# Substitutions in a minibinder against a BRCT domain-containing protein

The target was a BRCT domain-containing protein: MIVGVQGTSSFDDYKVFLRAMGVALSGMPENDEYFYIYSAGPAKVNAMVMEFVNVSEKGMKSRGKKIKMYKVAPSWIAENFSEINYFAFLSKPSESNSKLVSEAQLNNVEVGIFKY

The starting binder was: SPSRRVRDYGGEVSPETIVDLARAIKALALFYHGDEIKDPKKNPELFRLAQKLAADALFGAGSEPARKIMDYLDSQ

This is the structural model for those sequences.
């Protein structure tokens, strides 16, 4: 399963971030052996993804799953929606959605919006 | 109703999101504690404890969202 993630610079809620990871994980087919997260930042969101990978790796391995992070530019997400199974966008409630949200919809990618 | 392709999970636990959030809690419990649980069918009480820990961690112990999610999971 390939997951795209993008946040805003003001997003800082790890509990809400974990909702995004849980929803993505709940959509992973049982026969998939990989859960790969392509994080488009910013730095605090990349750090949350890295922590999640580190904390969950042992439990994932016990289930026969490999988890990994890749840091990418937002343009990589835009160019690779055909490979992405789920896109999560993380922001404060007052912030506008990224262009990537509507672009994901246009490319038939499932989207979760996680506003504080 | 939100479309099946875009859903907003930032607000209150609602009828539109509770099933997805409950499934997310089960998934987090299993992948965070998978090495302790091993086979959830053989360790249902340990799996339930992991679900409660995950719900409390995400929403706050004793919170209405955590209670709603655990009530849903216990009814399945």
């Amino acid at each position: 399963m390939i997951v795209g993630v993008q946040g805003t610079s003001s997003f800082d809620d790890y509990k809400v971030f974990l909702r995004a990871m849980g929803v993505a994980l709940s959509g992973m087919p049982e026969n998939d052996e990989y859960f790969y997260i392509y994080s488009a930042g910013p730095a605090k969101v990349n750090a949350m993804v890295m922590e999640f990978v580190n904390v969950s790796e042992k439990g994932m391995k016990s289930r026969g799953k490999k988890i990994k992070m890749y840091k990418v530019a937002p343009s990589w997400i835009a160019e690779n929606f055909s490979e992405i199974n789920y896109f999560a966008f993380l922001s404060k409630p007052s912030e506008s959605n990224s262009k990537l949200v509507s672009e994901a919809q246009l490319n038939n990618v499932e989207v979760g919006i996680f506003k504080y | 109703s939100p479309s099946r392709r875009v859903r907003d999970y930032g607000g209150e636990v609602s009828p539109e999101t509770i099933v997805d959030l409950a499934r997310a809690i089960k998934a987090l419990a299993l992948f965070y504690h998978g090495d302790e649980i091993k086979d959830p069918k053989k360790n249902p009480e340990l799996f339930r404890l992991a679900q409660k820990l995950a719900a409390d961690a995400l929403f706050g112990a004793g919170s209405e969202p955590a209670r709603k999610i655990m009530d849903y999971l216990d009814s399945q």

All structures and binding effects described here were computed, and none was measured in an experiment.

## 1. Tyr9Trp/Phe31Ser

Tyr9, on the binder's strand, lay against target Val23, Gly112 and Phe114, while Phe31, on its first helix, nestled among target Leu25, Met28, Met60 and Arg63. Predicted affinity decreased sharply, and the mutant could not be placed reliably. Crowding at position 9 or lost hydrophobic contact at 31 could have been responsible.

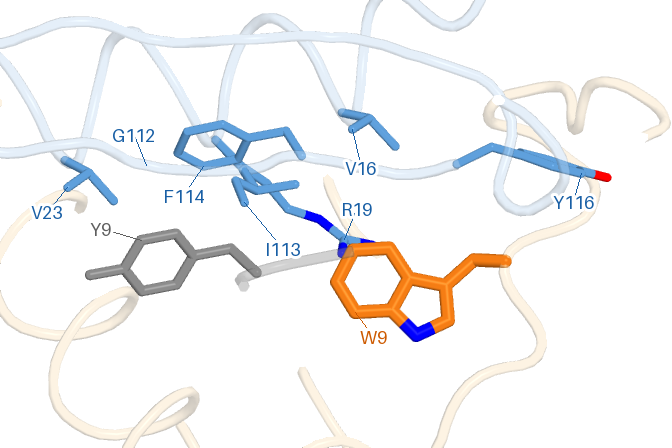
Tyr9Trp overlaid on the earlier pose, with the old side chain gray, the new one orange, and target residues including Val23 and Phe114 blue. Only one of the repeated predictions is pictured each time, with dashes for its possible hydrogen bonds; the description keeps to bonds found in a majority of the models.

## 2. Ala27Arg/Ala57Glu

Ala27, on the first helix, touched target Leu25 and Ser26; Ala57, on the second, grazed target Lys15. The pair was predicted to boost binding and gave the new working design. Arg27 hydrogen-bonded to the target backbone at Leu25 and Met28, and Glu57 reached target Leu18. Either longer side chain may have helped by extending the interface.

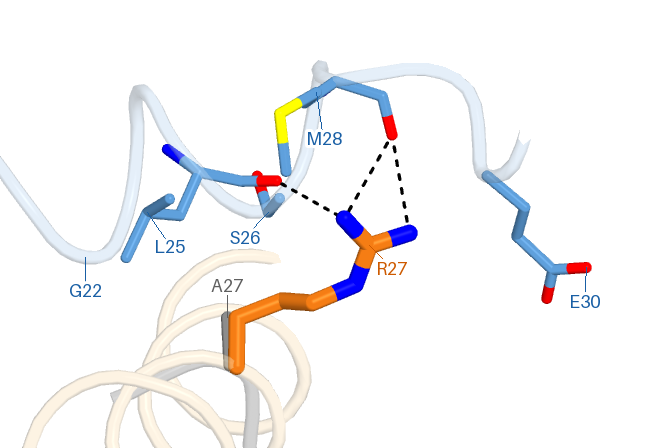
Ala27Arg beside target Leu25, Ser26 and Met28.

## 3. Asp8Glu/Leu58Ala

The strand's Asp8 rested on target Ile113, and the second helix's Leu58 on target Leu18 and Arg19. This mutant was far inferior by the score. Glu8 added target Lys115, but Ala58 made no lasting contact, and binder Tyr9 lost its hydrogen bond to Arg19. A looser hold around that arginine may have contributed.

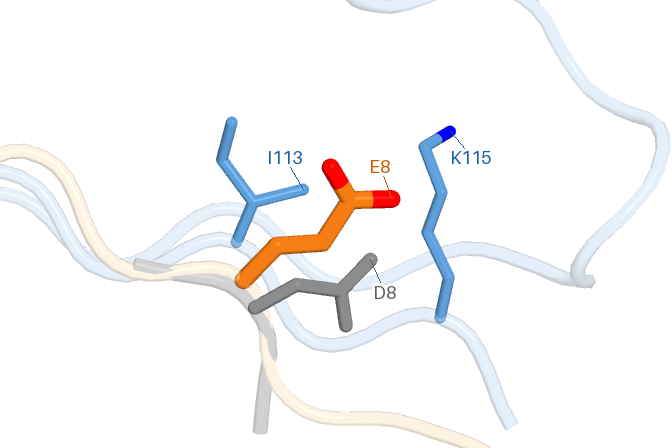
Asp8Glu with target Ile113 and Lys115.

## 4. Leu49Ala/Leu58Ala

Two second-helix leucines were trimmed: Leu49, which had no regular target partner, and Leu58, which touched target Leu18 and Arg19. Predicted affinity increased, and both substitutions were kept. This time the Ala58 backbone hydrogen-bonded to Arg19, and binder Leu28 met target Phe52. The helices may have settled differently; the effect of Leu58Ala seemed to depend on its companion.

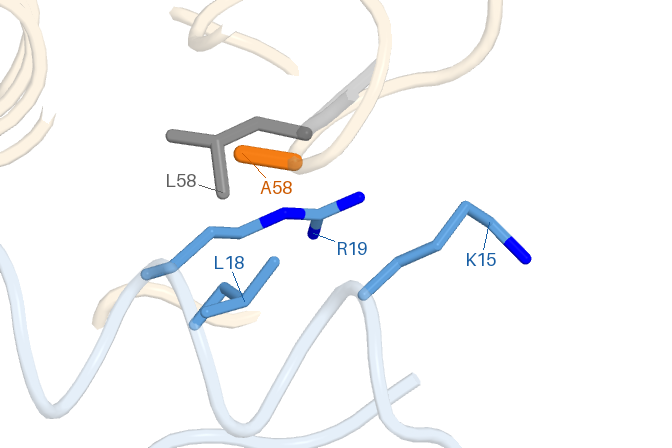
Leu58Ala near target Lys15, Leu18 and Arg19.

## 5. Phe31Arg/Ala58Asp

Phe31 occupied the target patch around Leu25, Met28 and Met60, and Ala58 held the backbone bond to target Arg19. These substitutions were predicted to diminish binding severely, and no dependable pose emerged. Burying a positive charge near target Arg63 was a plausible cost, though Asp58 could also have contributed.

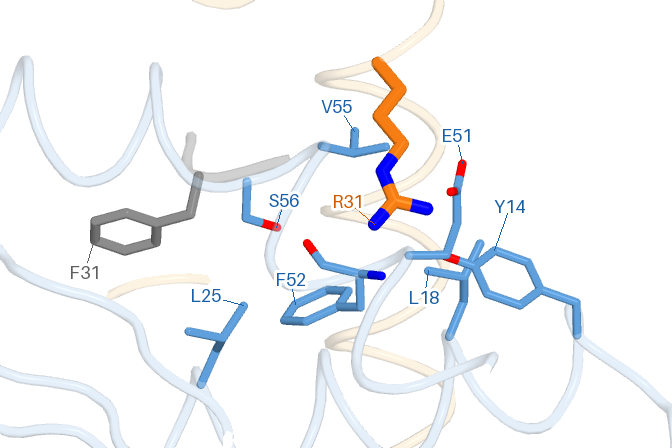
Phe31Arg overlaid on the earlier pose, with target Leu25, Phe52 and Val55.

## 6. Gly11Ile/Arg23Ala

Gly11, in the loop after the strand, brushed target Arg19 and Lys115, while the first helix's Arg23 skimmed target Ser26. Predicted affinity hardly moved, so the working design stood. Ile11 reached target Tyr116 and Ala23 stayed near Ser26, suggesting that these peripheral contacts mattered little.

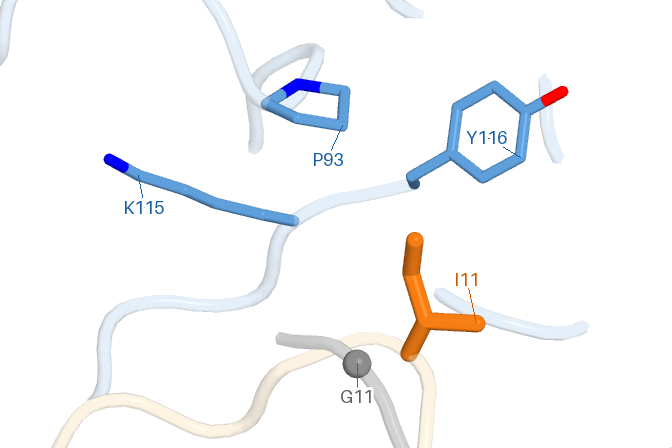
Gly11Ile with target Pro93, Lys115 and Tyr116.

## 7. Arg5Met/Leu28Tyr

Arg5, just before the strand, paired its backbone with target Val111. Leu28, on the first helix, fitted against target Leu18, Gly22 and Phe52. A large decrease in predicted affinity followed, with no trustworthy placement. Tyrosine may have been too bulky so close to the target helix, although its effect was not isolated.

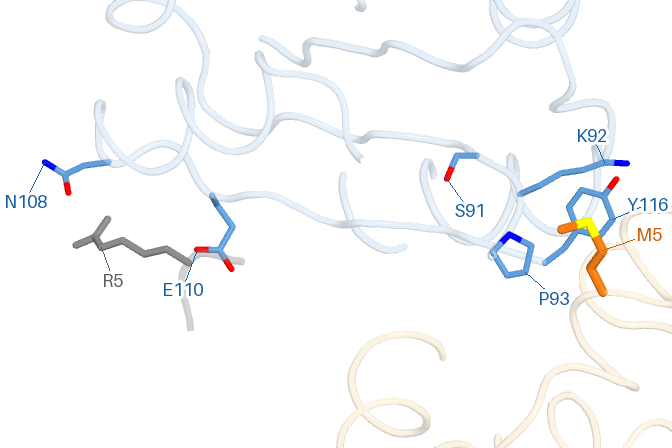
Arg5Met overlaid on the earlier pose, near target Asn108, Glu110 and Tyr116.

## 8. Asp8Thr/Leu30Gln

Asp8 touched target Ile113, and the first helix's Leu30 made a backbone hydrogen bond to target Arg63. The mutant was about level by the score and was set aside. Thr8 added target Lys115 and nearby backbone bonds formed, while Gln30 only grazed target Gly59 and Arg63. Gains along the strand perhaps offset losses along the helix.

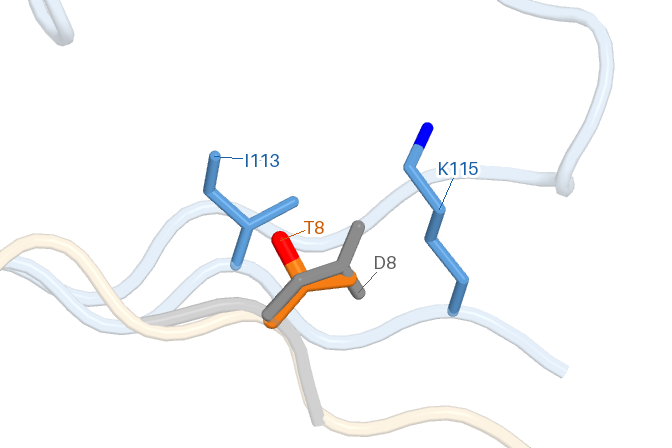
Asp8Thr beside target Ile113 and Lys115.

## 9. Phe31His/Asp35Asn

Phe31 sat against target Leu25, Met28 and Met60, and Asp35, a turn further along, formed a salt bridge with target Lys58. Together the substitutions were predicted to diminish binding greatly, leaving the pose uncertain. A more polar ring and the loss of a charge probably weakened neighbouring attachments at once.

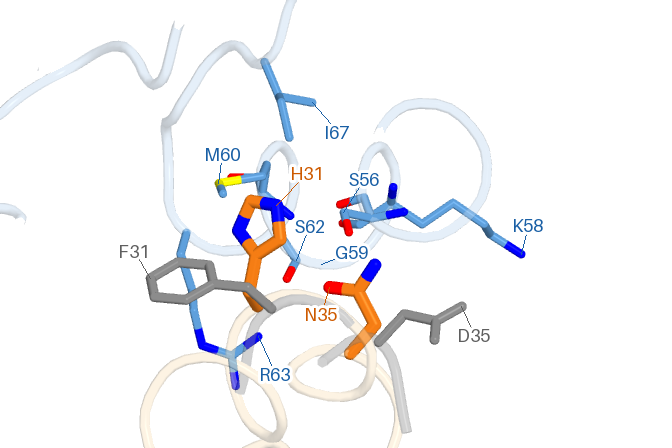
Phe31His/Asp35Asn overlaid on the earlier pose, with target Lys58, Met60 and Arg63.

## 10. Ala24Thr/Phe59Tyr

Ala24, on the first helix, faced target Gly22 and Val23; Phe59, on the second, leaned on target Arg19. Predicted affinity decreased. Both new residues kept those partners, but binder Leu28 left target Phe52 and binder Asp8 left target Ile113. The branched threonine may have wedged the surfaces apart, though Tyr59 could not be excluded.

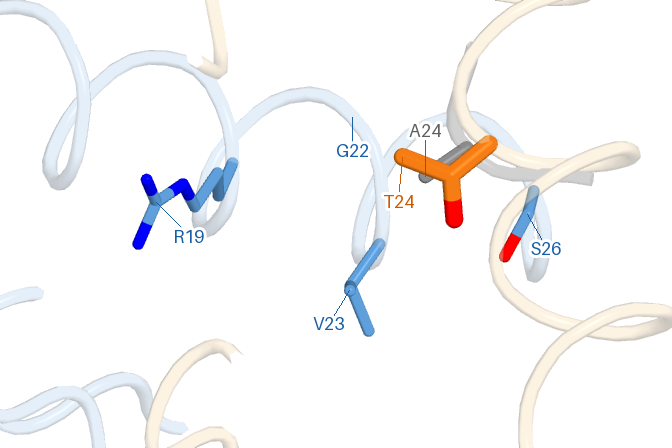
Ala24Thr facing target Gly22, Val23 and Ser26.

## 11. Gly10Tyr/Asp35His

The loop residue Gly10 lightly touched target Ile113 and Lys115, and Asp35 paired with target Lys58. Predicted binding was essentially unchanged, and neither substitution was kept. Tyr10 lay against Lys115, while His35 retained Lys58 contact without the salt bridge. Either that bridge was dispensable or the tyrosine compensated.

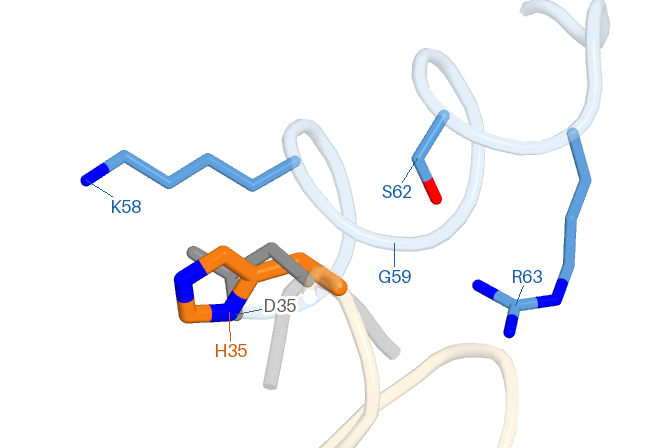
Asp35His with target Lys58, Gly59 and Ser62.

## 12. Arg5His/Phe31Thr

Arg5 bonded through its backbone to target Val111, and Phe31 filled the patch around target Leu25 and Met60. By the score this mutant roughly matched the working design, which stayed. His5 kept the backbone bond and touched target Asn108; Thr31 contacted target Leu25, Ser56 and Met60. The ring was therefore replaceable here, perhaps because threonine's methyl group preserved nonpolar contact that serine, histidine and arginine supplied poorly.

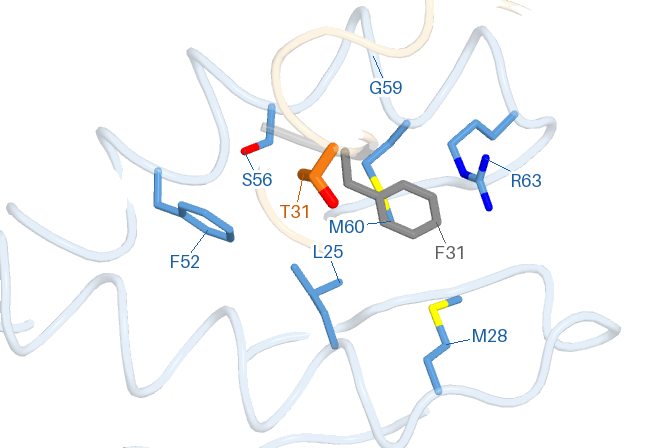
Phe31Thr among target Leu25, Ser56 and Met60.

## 13. Tyr9Met/Ala24Phe

Tyr9 covered target Val23, Gly112 and Phe114, and Ala24 sat tight against target Gly22 and Val23. The mutant was markedly inferior by the score. The binder shifted, taking Phe24 to target Leu18, Glu51, Phe52 and Val55, and Met9 to Gly22 and Val23, while strand pairing was partly lost. Phenylalanine probably could not fit alanine's space, and losing the tyrosine may have eased the slide.

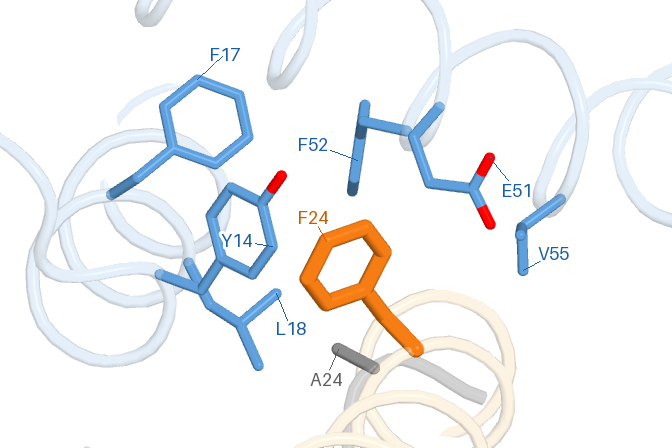
Ala24Phe with target Leu18, Phe52 and Val55, the old binder overlaid on the new pose.

## 14. Tyr32Phe/Gly34Tyr

On the first helix, Tyr32 hydrogen-bonded to target Tyr14 and touched target Leu18, Phe52 and Val55, while Gly34's backbone bonded to target Arg63. The pair was predicted to diminish binding. Phe32 kept the packing, but both hydrogen bonds disappeared and binder Phe31 lost target Met28. Bulk at position 34 may have disturbed the helix's seating.

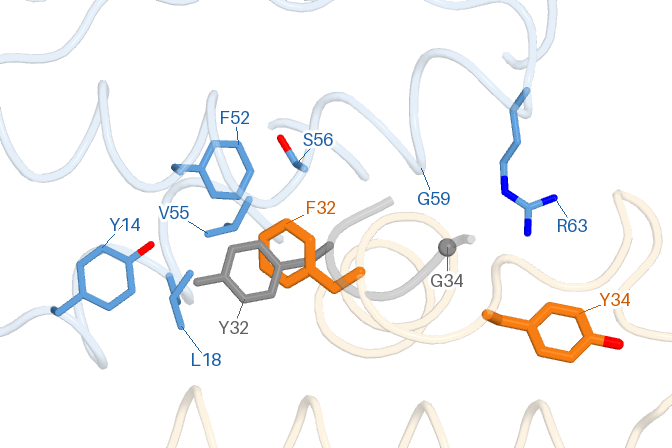
Tyr32Phe/Gly34Tyr with target Tyr14, Phe52 and Arg63.

## 15. Asp8Glu/Tyr32Lys

Asp8 lay on target Ile113, and Tyr32 engaged target Tyr14, Leu18, Phe52 and Val55. Predicted affinity increased, making this the working design. Glu8 stayed on Ile113 and Lys32 touched only target Ser56, which hardly explained the gain. It may have come from new backbone hydrogen bonds linking binder Tyr9, Ala24 and Phe31 to target Lys115, Ser26 and Met60, respectively.

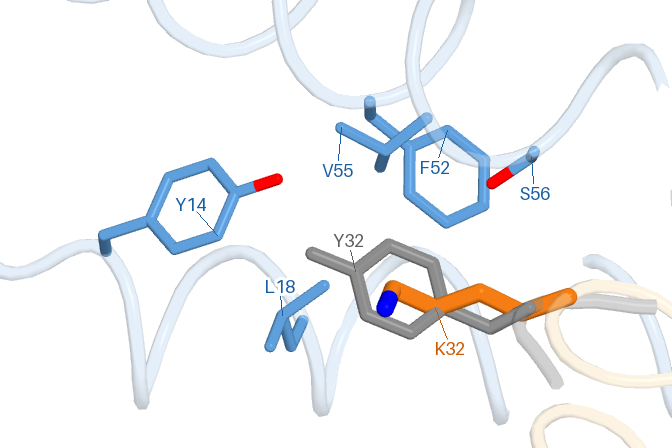
Tyr32Lys near target Tyr14, Phe52 and Ser56.

## 16. Arg5Lys/Gly11Met

Arg5 hydrogen-bonded to the target backbone at Asn108 and Val111, and Gly11 skimmed target Arg19, Lys115 and Tyr116. Predicted affinity held steady, and the mutant was not adopted. Lys5 kept only the Val111 bond, while Met11 rested on Tyr116. Side chains flanking the strand again seemed to count for little.

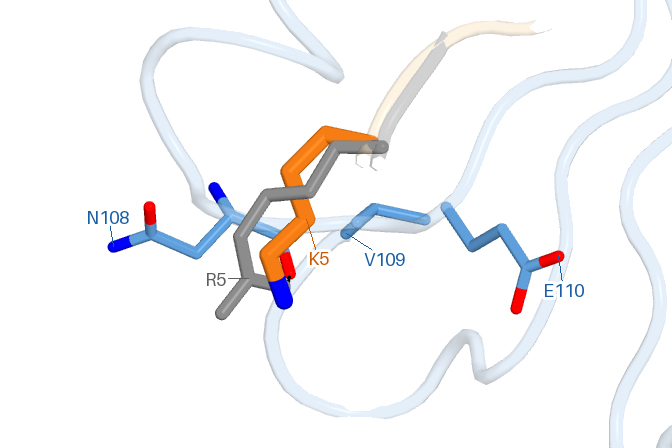
Arg5Lys beside target Asn108, Val109 and Glu110.

## 17. Arg23Thr/Lys38Glu

Arg23 touched target Ser26, and Lys38, in the loop between the helices, made a backbone bond to target Arg63. The mutant was comparable by the score, leaving the working design in place. Thr23 scarcely reached Ser26, and Glu38 preserved the bond, presumably because a main-chain contact could tolerate charge reversal.

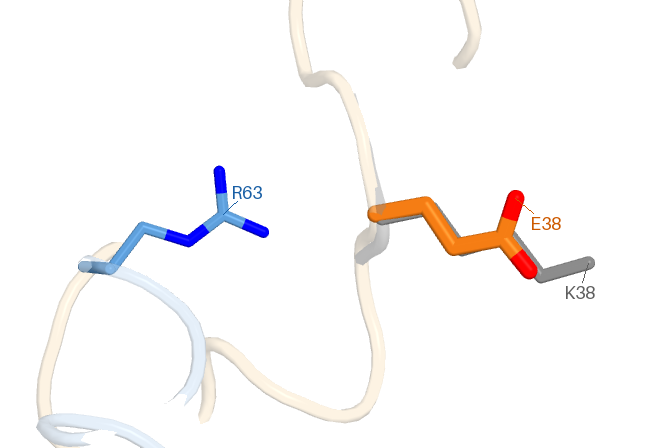
Lys38Glu with target Arg63.

## What the target wants from a binder

The best design came from mutant 15, carried Asp8Glu/Ala27Arg/Tyr32Lys/Leu49Ala/Ala57Glu/Leu58Ala, and was far superior to the start by the score.

Its sequence was: SPSRRVREYGGEVSPETIVDLARAIKRLALFKHGDEIKDPKKNPELFRAAQKLAADEAFGAGSEPARKIMDYLDSQ

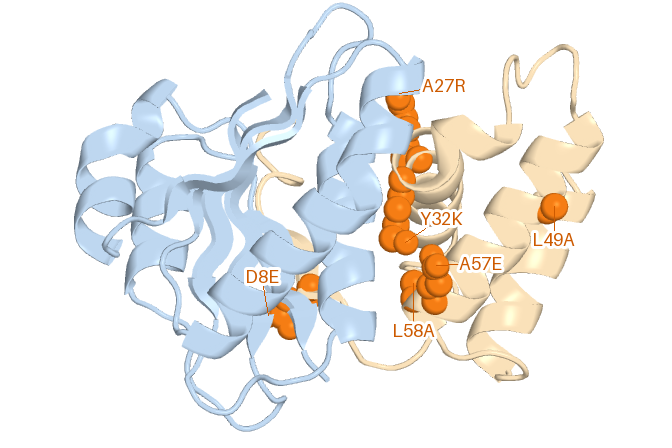
The final complex, with the target pale blue, the binder pale orange, and side chains differing from the start as orange spheres.

The predictions favored a binder strand paired with the target backbone from Val111 to Lys115, with binder Val6 against Ile113 and Tyr9's ring against target Val23 and Phe114. On the first helix, they favored a small Ala24 and an aliphatic Leu28 opposite target Gly22, and nonpolar contact from position 31 to target Leu25 and Met60, where phenylalanine served and threonine was tolerated. Arg27 and Lys32 belonged to favorable pairs, as did the alanines at 49 and 58. Binder Gly34 and Asp35 met target Lys58, Ser62 and Arg63, while Ala58 and Phe59 held target Arg19.

Binder positions 10, 11, 23 and 38 appeared permissive. The predictions disfavored mutants that added bulk at 24, 28 or 34, replaced Tyr9, or put serine, histidine or arginine at 31. Because substitutions came in pairs, each single-position preference remained an inference.